The target was a bacterial GIY-YIG domain-containing protein: MKERTKRSGRFFVYIIECKDGTYYTGYTNNLKTRLIRHNKGFASKYTRPKLPVRLVWKKGFLYFRSAFMMERRIKKLTRKQKEELVRGKRLDKVLTDARK

The starting design was a 94-residue minibinder: SREALLAFIREVKRKFKAAYKKVVEKGEDGEALLEAMGEILFSSEEKEEQRFGALLGESFEREFPDLASDTDYDDLYTAFIKFLEQEEKEALAQ

Modelled complex:
């Protein structure tokens, strides 16, 4: 892994896999709390009928703007591209292949 | 400048109120409103506005400890408007 950032980033973009195998991409400044809320049915309308969910990918950021802009880019990735992230392909490579 | 910051805060507030009305009318969830907030704060091509948006976004996030893409849109609206009004007040007092 080439990135050398603080381990304790406050801002996260994440991907969860729902019970039906679908992915949900989200942003949070408190990942643990957000995952608990998803699985209690108190987070997103999109995940509520598809519980339980599990975390399959995350990336932390030092700055809110960075995480927000990145969440929008990752949300627009195809399922195949999100699967590449989940399998460990570098984010910069996935984004380069997807750039328009 | 203070005048540019005030103008930016006021424009952000105006746009965000309009976005909130659309979310309420369409019955959309808080994900739509948070997306609108970020677009309003971060989409300017003008460098000074880019800096103002980044500062406001970071300051707001510090005051909203459980911010997420699926935050309740009424809670987000109330918190962000209160935050912008405080920022406007502080800028005027400079």
């Amino acid at each position: 892994m080439k990135e050398r950032t603080k381990r304790s980033g406050r801002f996260f973009v994440y991907i969860i896999e729902c019970k039906d195998g679908t992915y949900y991409t989200g942003y949070t400044n408190n990942l643990k709390t957000r995952l608990i809320r998803h699985n209690k049915g108190f987070a997103s309308k999109y995940t509520r009928p598809k519980l339980p969910v599990r975390l399959v990918w995350k990336k932390g950021f030092l700055y809110f703007r960075s995480a927000f802009m990145m969440e929008r880019r990752i949300k627009k990735l195809t399922r195949k591209q999100k699967e590449e992230l989940v399998r460990g392909k570098r984010l910069d490579k996935v984004l380069t292949d997807a750039r328009k | 400048s203070r005048e540019a910051l005030l103008a930016f805060i006021r424009e952000v507030k105006r746009k965000f109120k309009a976005a909130y009305k659309k979310v309420v009318e369409k019955g959309e969830d808080g994900e739509a409103l948070l997306e609108a907030m970020g677009e309003i704060l971060f989409s300017s091509e003008e460098k000074e506005e880019q800096r103002f948006g980044a500062l406001l976004g970071e300051s707001f996030e510090r005051e909203f400890p459980d911010l997420a893409s699926d935050t309740d849109y009424d809670d987000l609206y109330t918190a962000f408007i209160k935050f912008l009004e405080q920022e406007e007040k502080e800028a005027l007092a400079q």

The binder's second helix lay across target Phe64, Arg65 and Phe68, with salt bridges to Arg72 and Lys75. Its third helix reached target Phe11 and Asn29, and the following loop ran along target residues 27 to 29 toward Arg34 and Ser44. All structures and binding outcomes here were predicted by computation, and none was measured. Each round mutated the best design so far, called the template.

## Round 1: E35I/E61Q

E35I/E61Q ranked worse than the starting design. Binder Glu35 had formed a salt bridge with target Lys75, while Glu61 had rested against target Phe11 and Phe64 and hydrogen-bonded to Asn29. Losing either carboxylate may have mattered, but the variant could not be placed reliably.

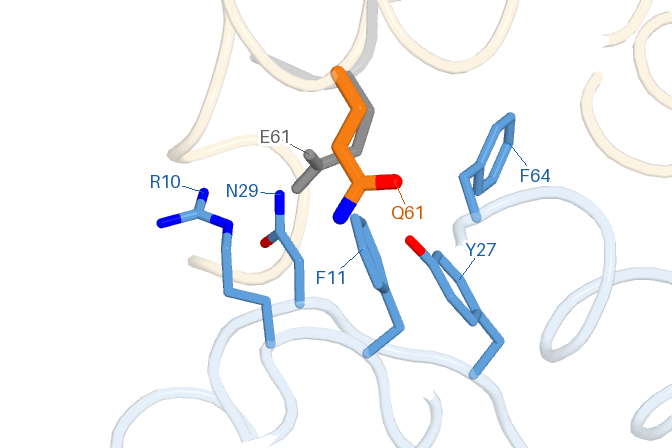
E61Q laid onto the earlier pose, with the old side chain gray, the new one orange, and target residues including Phe11, Asn29 and Phe64 blue. Here and below, any dashes link polar atoms that lie close in one sampled model; only those that persist from model to model count as bonds in the text.

## Round 2: D29E/E31L

Predicted binding was reduced by D29E/E31L. Binder Asp29 had only grazed the target, whereas Glu31 had hydrogen-bonded to target Tyr24 and paired with Lys75. Leucine can do neither, a plausible cause, although the new pose was uncertain and the mutations were not separated.

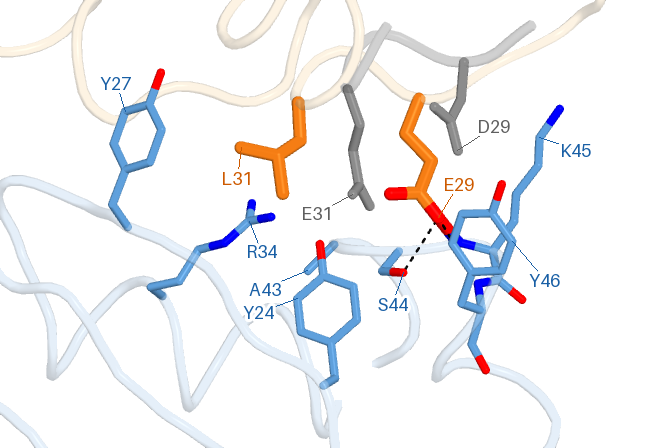
D29E and E31L near target Tyr24, Lys45 and Tyr46.

## Round 3: L34F/E58N

L34F/E58N ranked far better and became the template. In the binder's second helix, Leu34 had scarcely reached target Tyr27 and Phe68, but the larger Phe34 nestled against both and against Phe64. In the third helix, Asn58 replaced a loosely engaged glutamate, touching target Phe11 and hydrogen-bonding to the backbone of target Phe64. Aromatic packing and a short, well-placed amide could each have contributed. Elsewhere, binder Glu35 switched from target Lys75 to Arg72, and binder Asp66 gained a salt bridge with target Arg37.

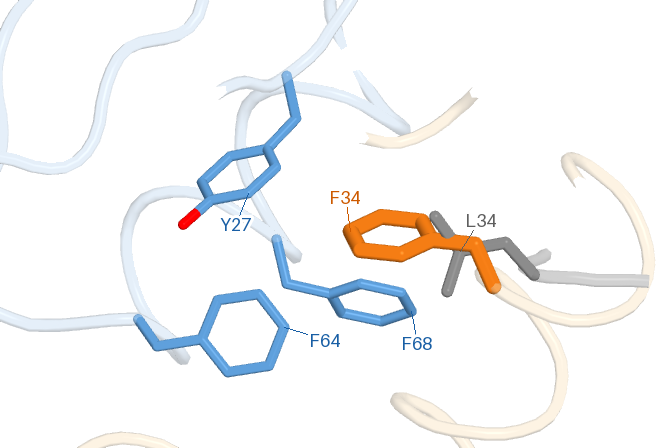
L34F beside target Tyr27, Phe64 and Phe68.

## Round 4: N58W/D70R

The N58W/D70R variant was predicted to bind far more weakly. Binder Trp58 kept none of the asparagine's contacts. Loop residue Asp70 had paired with target Arg34 and hydrogen-bonded to the Ser44 backbone, whereas Arg70, in a different pose, bonded through its own backbone to target Asn29. Bulk at 58 and charge reversal at 70 were both plausible causes.

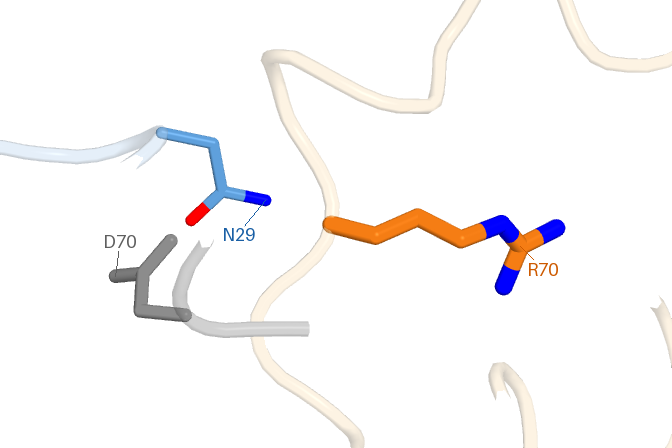
D70R with target Asn29, the old binder laid onto the new pose.

## Round 5: F42M/E90V

F42M/E90V was predicted to diminish binding. Binder Phe42, in the second helix, had covered target Phe64, Arg65 and Phe68. Methionine reached target Met69 but lost Phe64, suggesting that a flat ring suited this patch better. Binder Val90 also gave up a faint contact with target Lys2, so its share remained open.

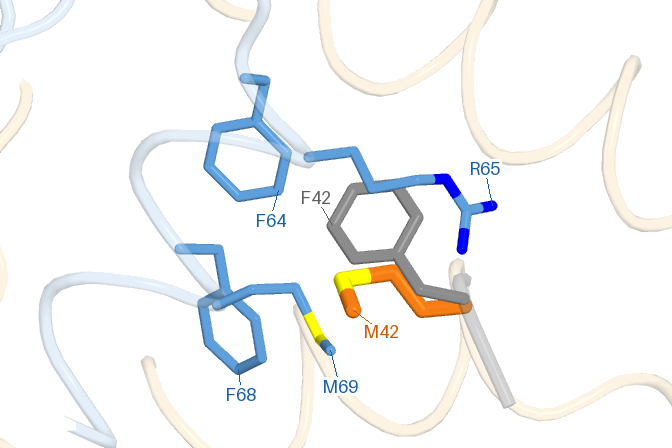
F42M against target Phe64, Arg65, Phe68 and Met69.

## Round 6: M37L/D66M

With M37L/D66M, predicted binding was greatly reduced. Binder Met37 had leaned on target Phe64, and leucine met Phe68 instead. In the binder loop, uncharged Met66 could not maintain the salt bridges to target Arg34 and Arg37, and binder Asp70 lost its bond to target Ser44. The loop's hold on this basic patch probably loosened.

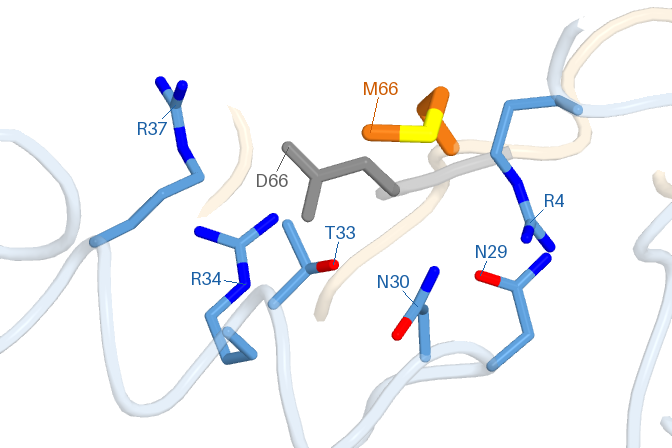
D66M near target Asn29, Arg34 and Arg37.

## Round 7: G57L/N58L

G57L/N58L ranked far worse. Binder Leu57 added packing against target Phe64, but Leu58 lost the hydrogen bond to that residue's backbone and fell out of steady contact. Binder Met37 also parted from target Phe64. The extra hydrophobic bulk may have crowded the site while removing a useful polar anchor.

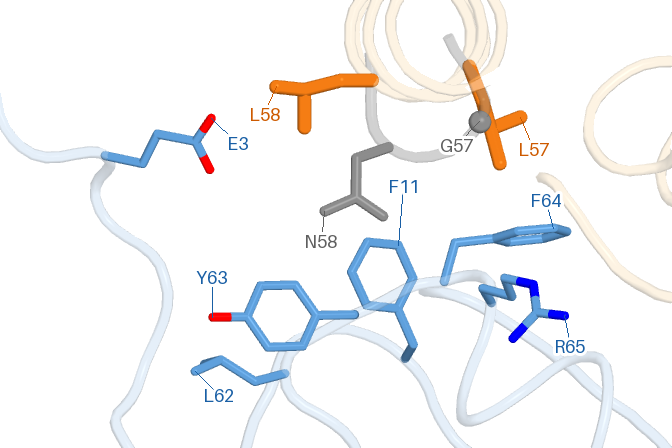
G57L and N58L near target Phe11, Tyr63 and Phe64.

## Round 8: R62K

R62K was predicted to be neutral, and the template was retained. Arg62, in the binder's third helix, had only brushed target Thr5, and lysine found no lasting partner. Some polar contacts changed elsewhere, but exchanging positive side chains at this edge apparently mattered little.

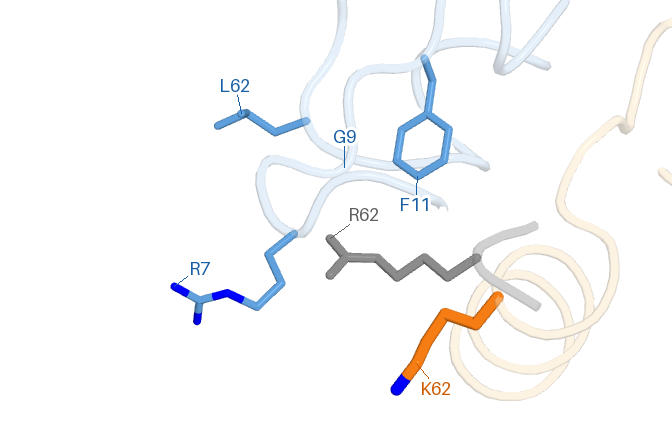
R62K near target Arg7, Phe11 and Leu62.

## Round 9: P65N

P65N was predicted to be strongly deleterious. Binder Pro65 had made only glancing contact with target Asn29, and the asparagine's contacts were equally light. Yet the pose shifted, and binder Asn58 and Asp70 lost their hydrogen bonds to the target backbone. Proline restricts backbone rotation, so it probably helped by holding the loop in shape.

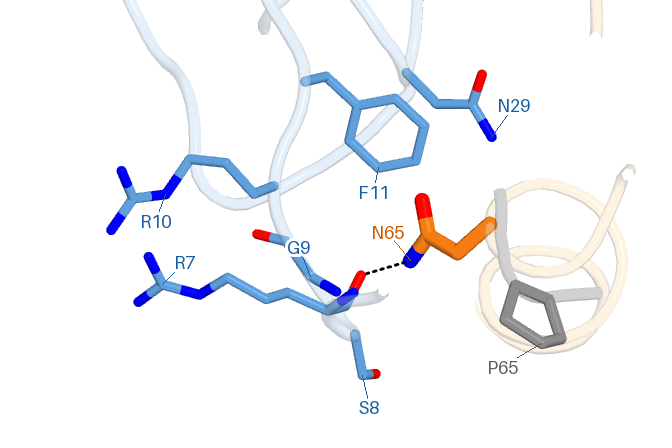
P65N near target Arg10, Phe11 and Asn29, the old binder laid onto the new pose.

## Round 10: R62I/D75E

R62I/D75E improved predicted binding, and both mutations were carried forward. Neither binder Ile62 nor Glu75, in the fourth helix, touched the target consistently, so the contacts did not explain the gain. Glutamate generally favors helices more than aspartate does, which offered one untested possibility.

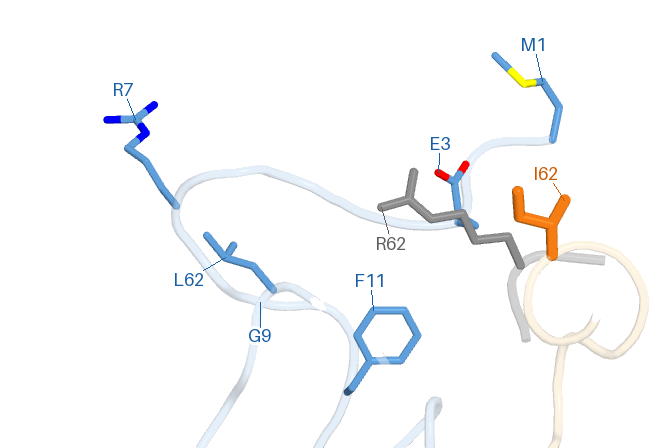
R62I near target Arg7, Phe11 and Leu62.

## Round 11: D70L

D70L ranked far worse than the new template. Leucine gave up the salt bridge with target Arg34 and the hydrogen bond to Ser44, instead bonding through its backbone to target Asn29. The binder shifted, and its Phe34 left target Phe68. This single mutation suggested that the carboxylate helped position the whole interface.

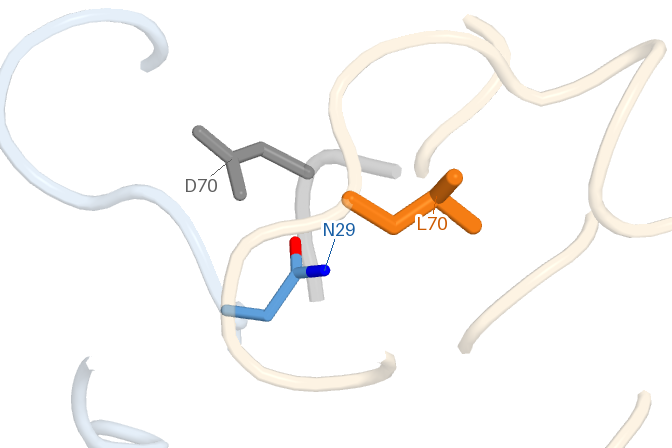
D70L with target Asn29, the old binder laid onto the new pose.

## Round 12: N58V/A68V

N58V/A68V was predicted to diminish binding sharply. No reliable pose emerged, leaving only the old contacts as a guide. Valine could not reproduce the side-chain hydrogen bond of binder Asn58, and it may have been too large for the spot where binder Ala68 had fitted against target Thr28 and Arg34.

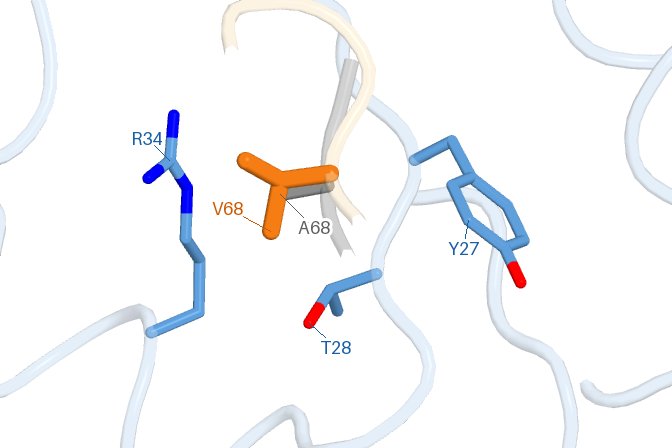
A68V beside target Tyr27, Thr28 and Arg34.

## Round 13: F42I/D66L

Predicted binding was much reduced by F42I/D66L, and the variant's placement was uncertain. Binder Phe42 had spanned target Phe64, Arg65, Phe68 and Met69, a surface that isoleucine would probably cover less well. Binder Leu66 lacked the charge that had paired aspartate with target Arg34. Either loss could have contributed.

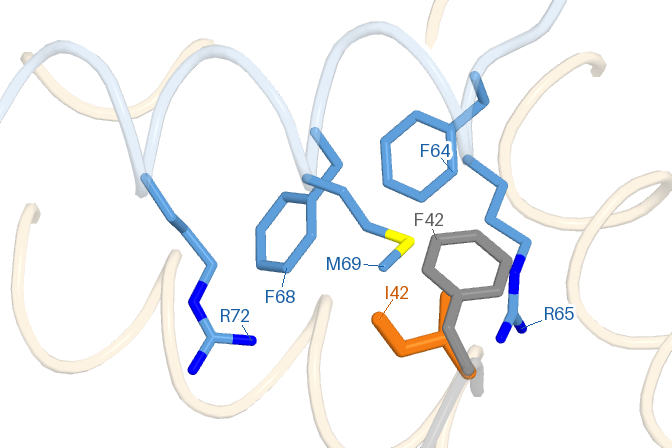
F42I near target Phe64, Arg65, Phe68 and Met69.

## Round 14: D29L

The D29L variant was predicted to bind more weakly. Asp29, in a binder loop, had no stable partner in this template, and leucine merely skimmed target Lys45. These contacts did not account for the decline.

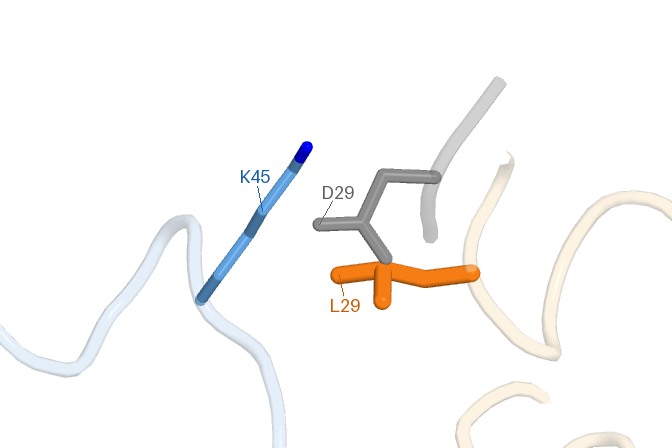
D29L beside target Lys45.

## Round 15: E35N/D70A

E35N/D70A ranked far worse. Binder Asn35 met target Tyr27, where glutamate had only grazed Phe68, but Ala70 lost the links to target Arg34, Ala43 and Ser44. The pose moved, and the binder loop lost backbone hydrogen bonds to target Asn29. This agreed with an anchoring role for Asp70, though E35N may have shared the cost.

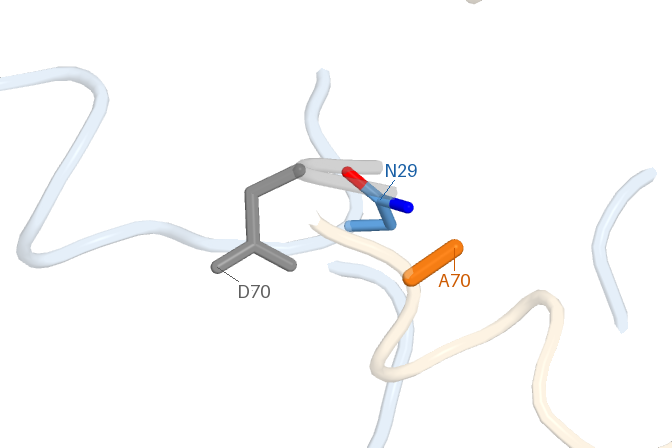
D70A with target Asn29, the old binder laid onto the new pose.

## Round 16: F64N

F64N was predicted to boost binding and joined the template. This binder loop position bonded to target Asn29 through its backbone both before and after. The gains lay nearby, where binder Ile62 now met target Arg10 and binder Asp66 met target Thr33. The smaller, polar side chain may have let the loop settle more closely.

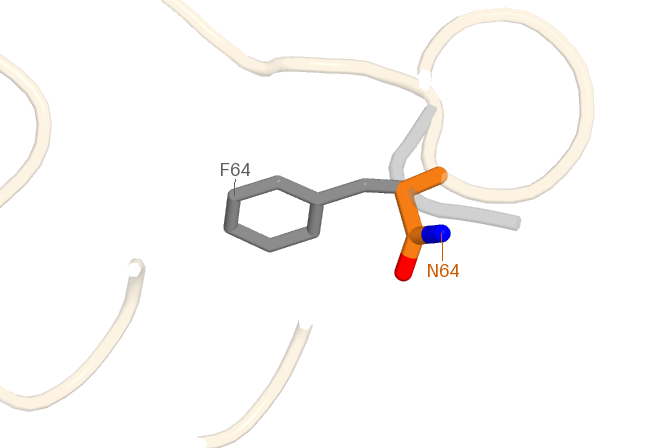
F64N in the binder, with no target residue close enough to be drawn.

## Round 17: N58M/D70T

N58M/D70T was predicted to be deleterious. Binder Met58 preserved packing against target Phe11 and Tyr63 but not the hydrogen bond to Phe64. Binder Thr70 only brushed target Arg34 and Arg37, and binder Asp66 also lost its hold on Arg34. Packing apparently could not make up for the missing polar contacts.

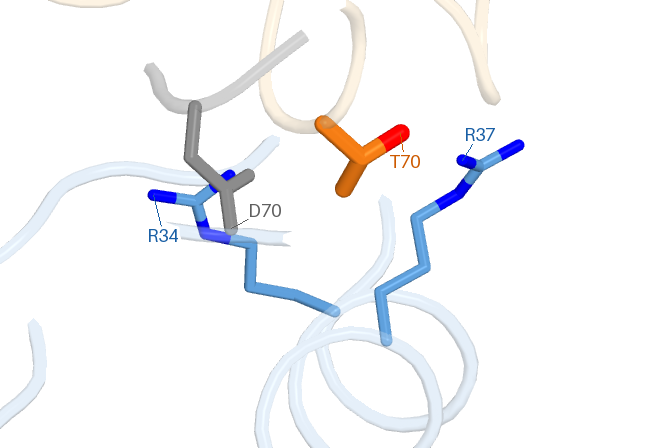
D70T near target Arg34 and Arg37, the old binder laid onto the new pose.

## The final design

The best design came from round 16, carried L34F/E58N/R62I/F64N/D75E and ranked far better than the start: SREALLAFIREVKRKFKAAYKKVVEKGEDGEALFEAMGEILFSSEEKEEQRFGALLGNSFEIENPDLASDTDYDELYTAFIKFLEQEEKEALAQ

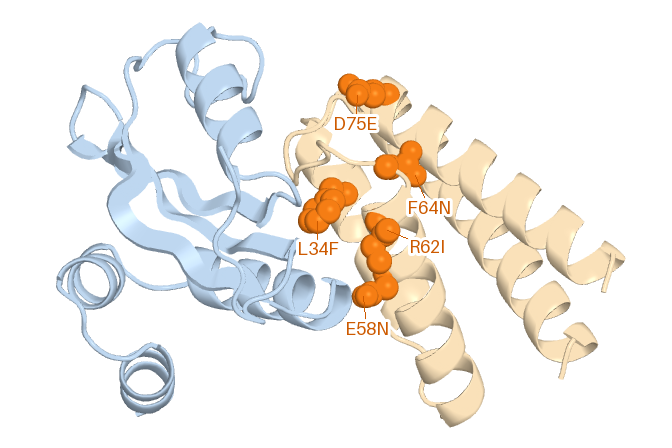
The final complex, with the target pale blue, the binder pale orange and side chains that differ from the start as orange spheres.

The predictions favored a binder that covered the target's aromatic patch of Tyr27, Phe64 and Phe68 with phenylalanines at 34 and 42, supported by Met37. Binder glutamates 31, 39 and 61 bordered this patch with salt bridges and hydrogen bonds. At binder position 58, asparagine reached the target backbone, and every variant with a hydrophobic replacement ranked worse, although each carried a second mutation.

The favored binder loop laid its backbone along target residues 27 to 29 and offered aspartates at 66 and 70 to the basic surface around target Arg34. It kept proline at 65 and a small alanine at 68, and did better with asparagine than phenylalanine at 64. Binder position 62 tolerated change. The predictions argued against removing the loop's negative charges or its proline, and against trading hydrogen-bonding side chains for hydrophobic bulk.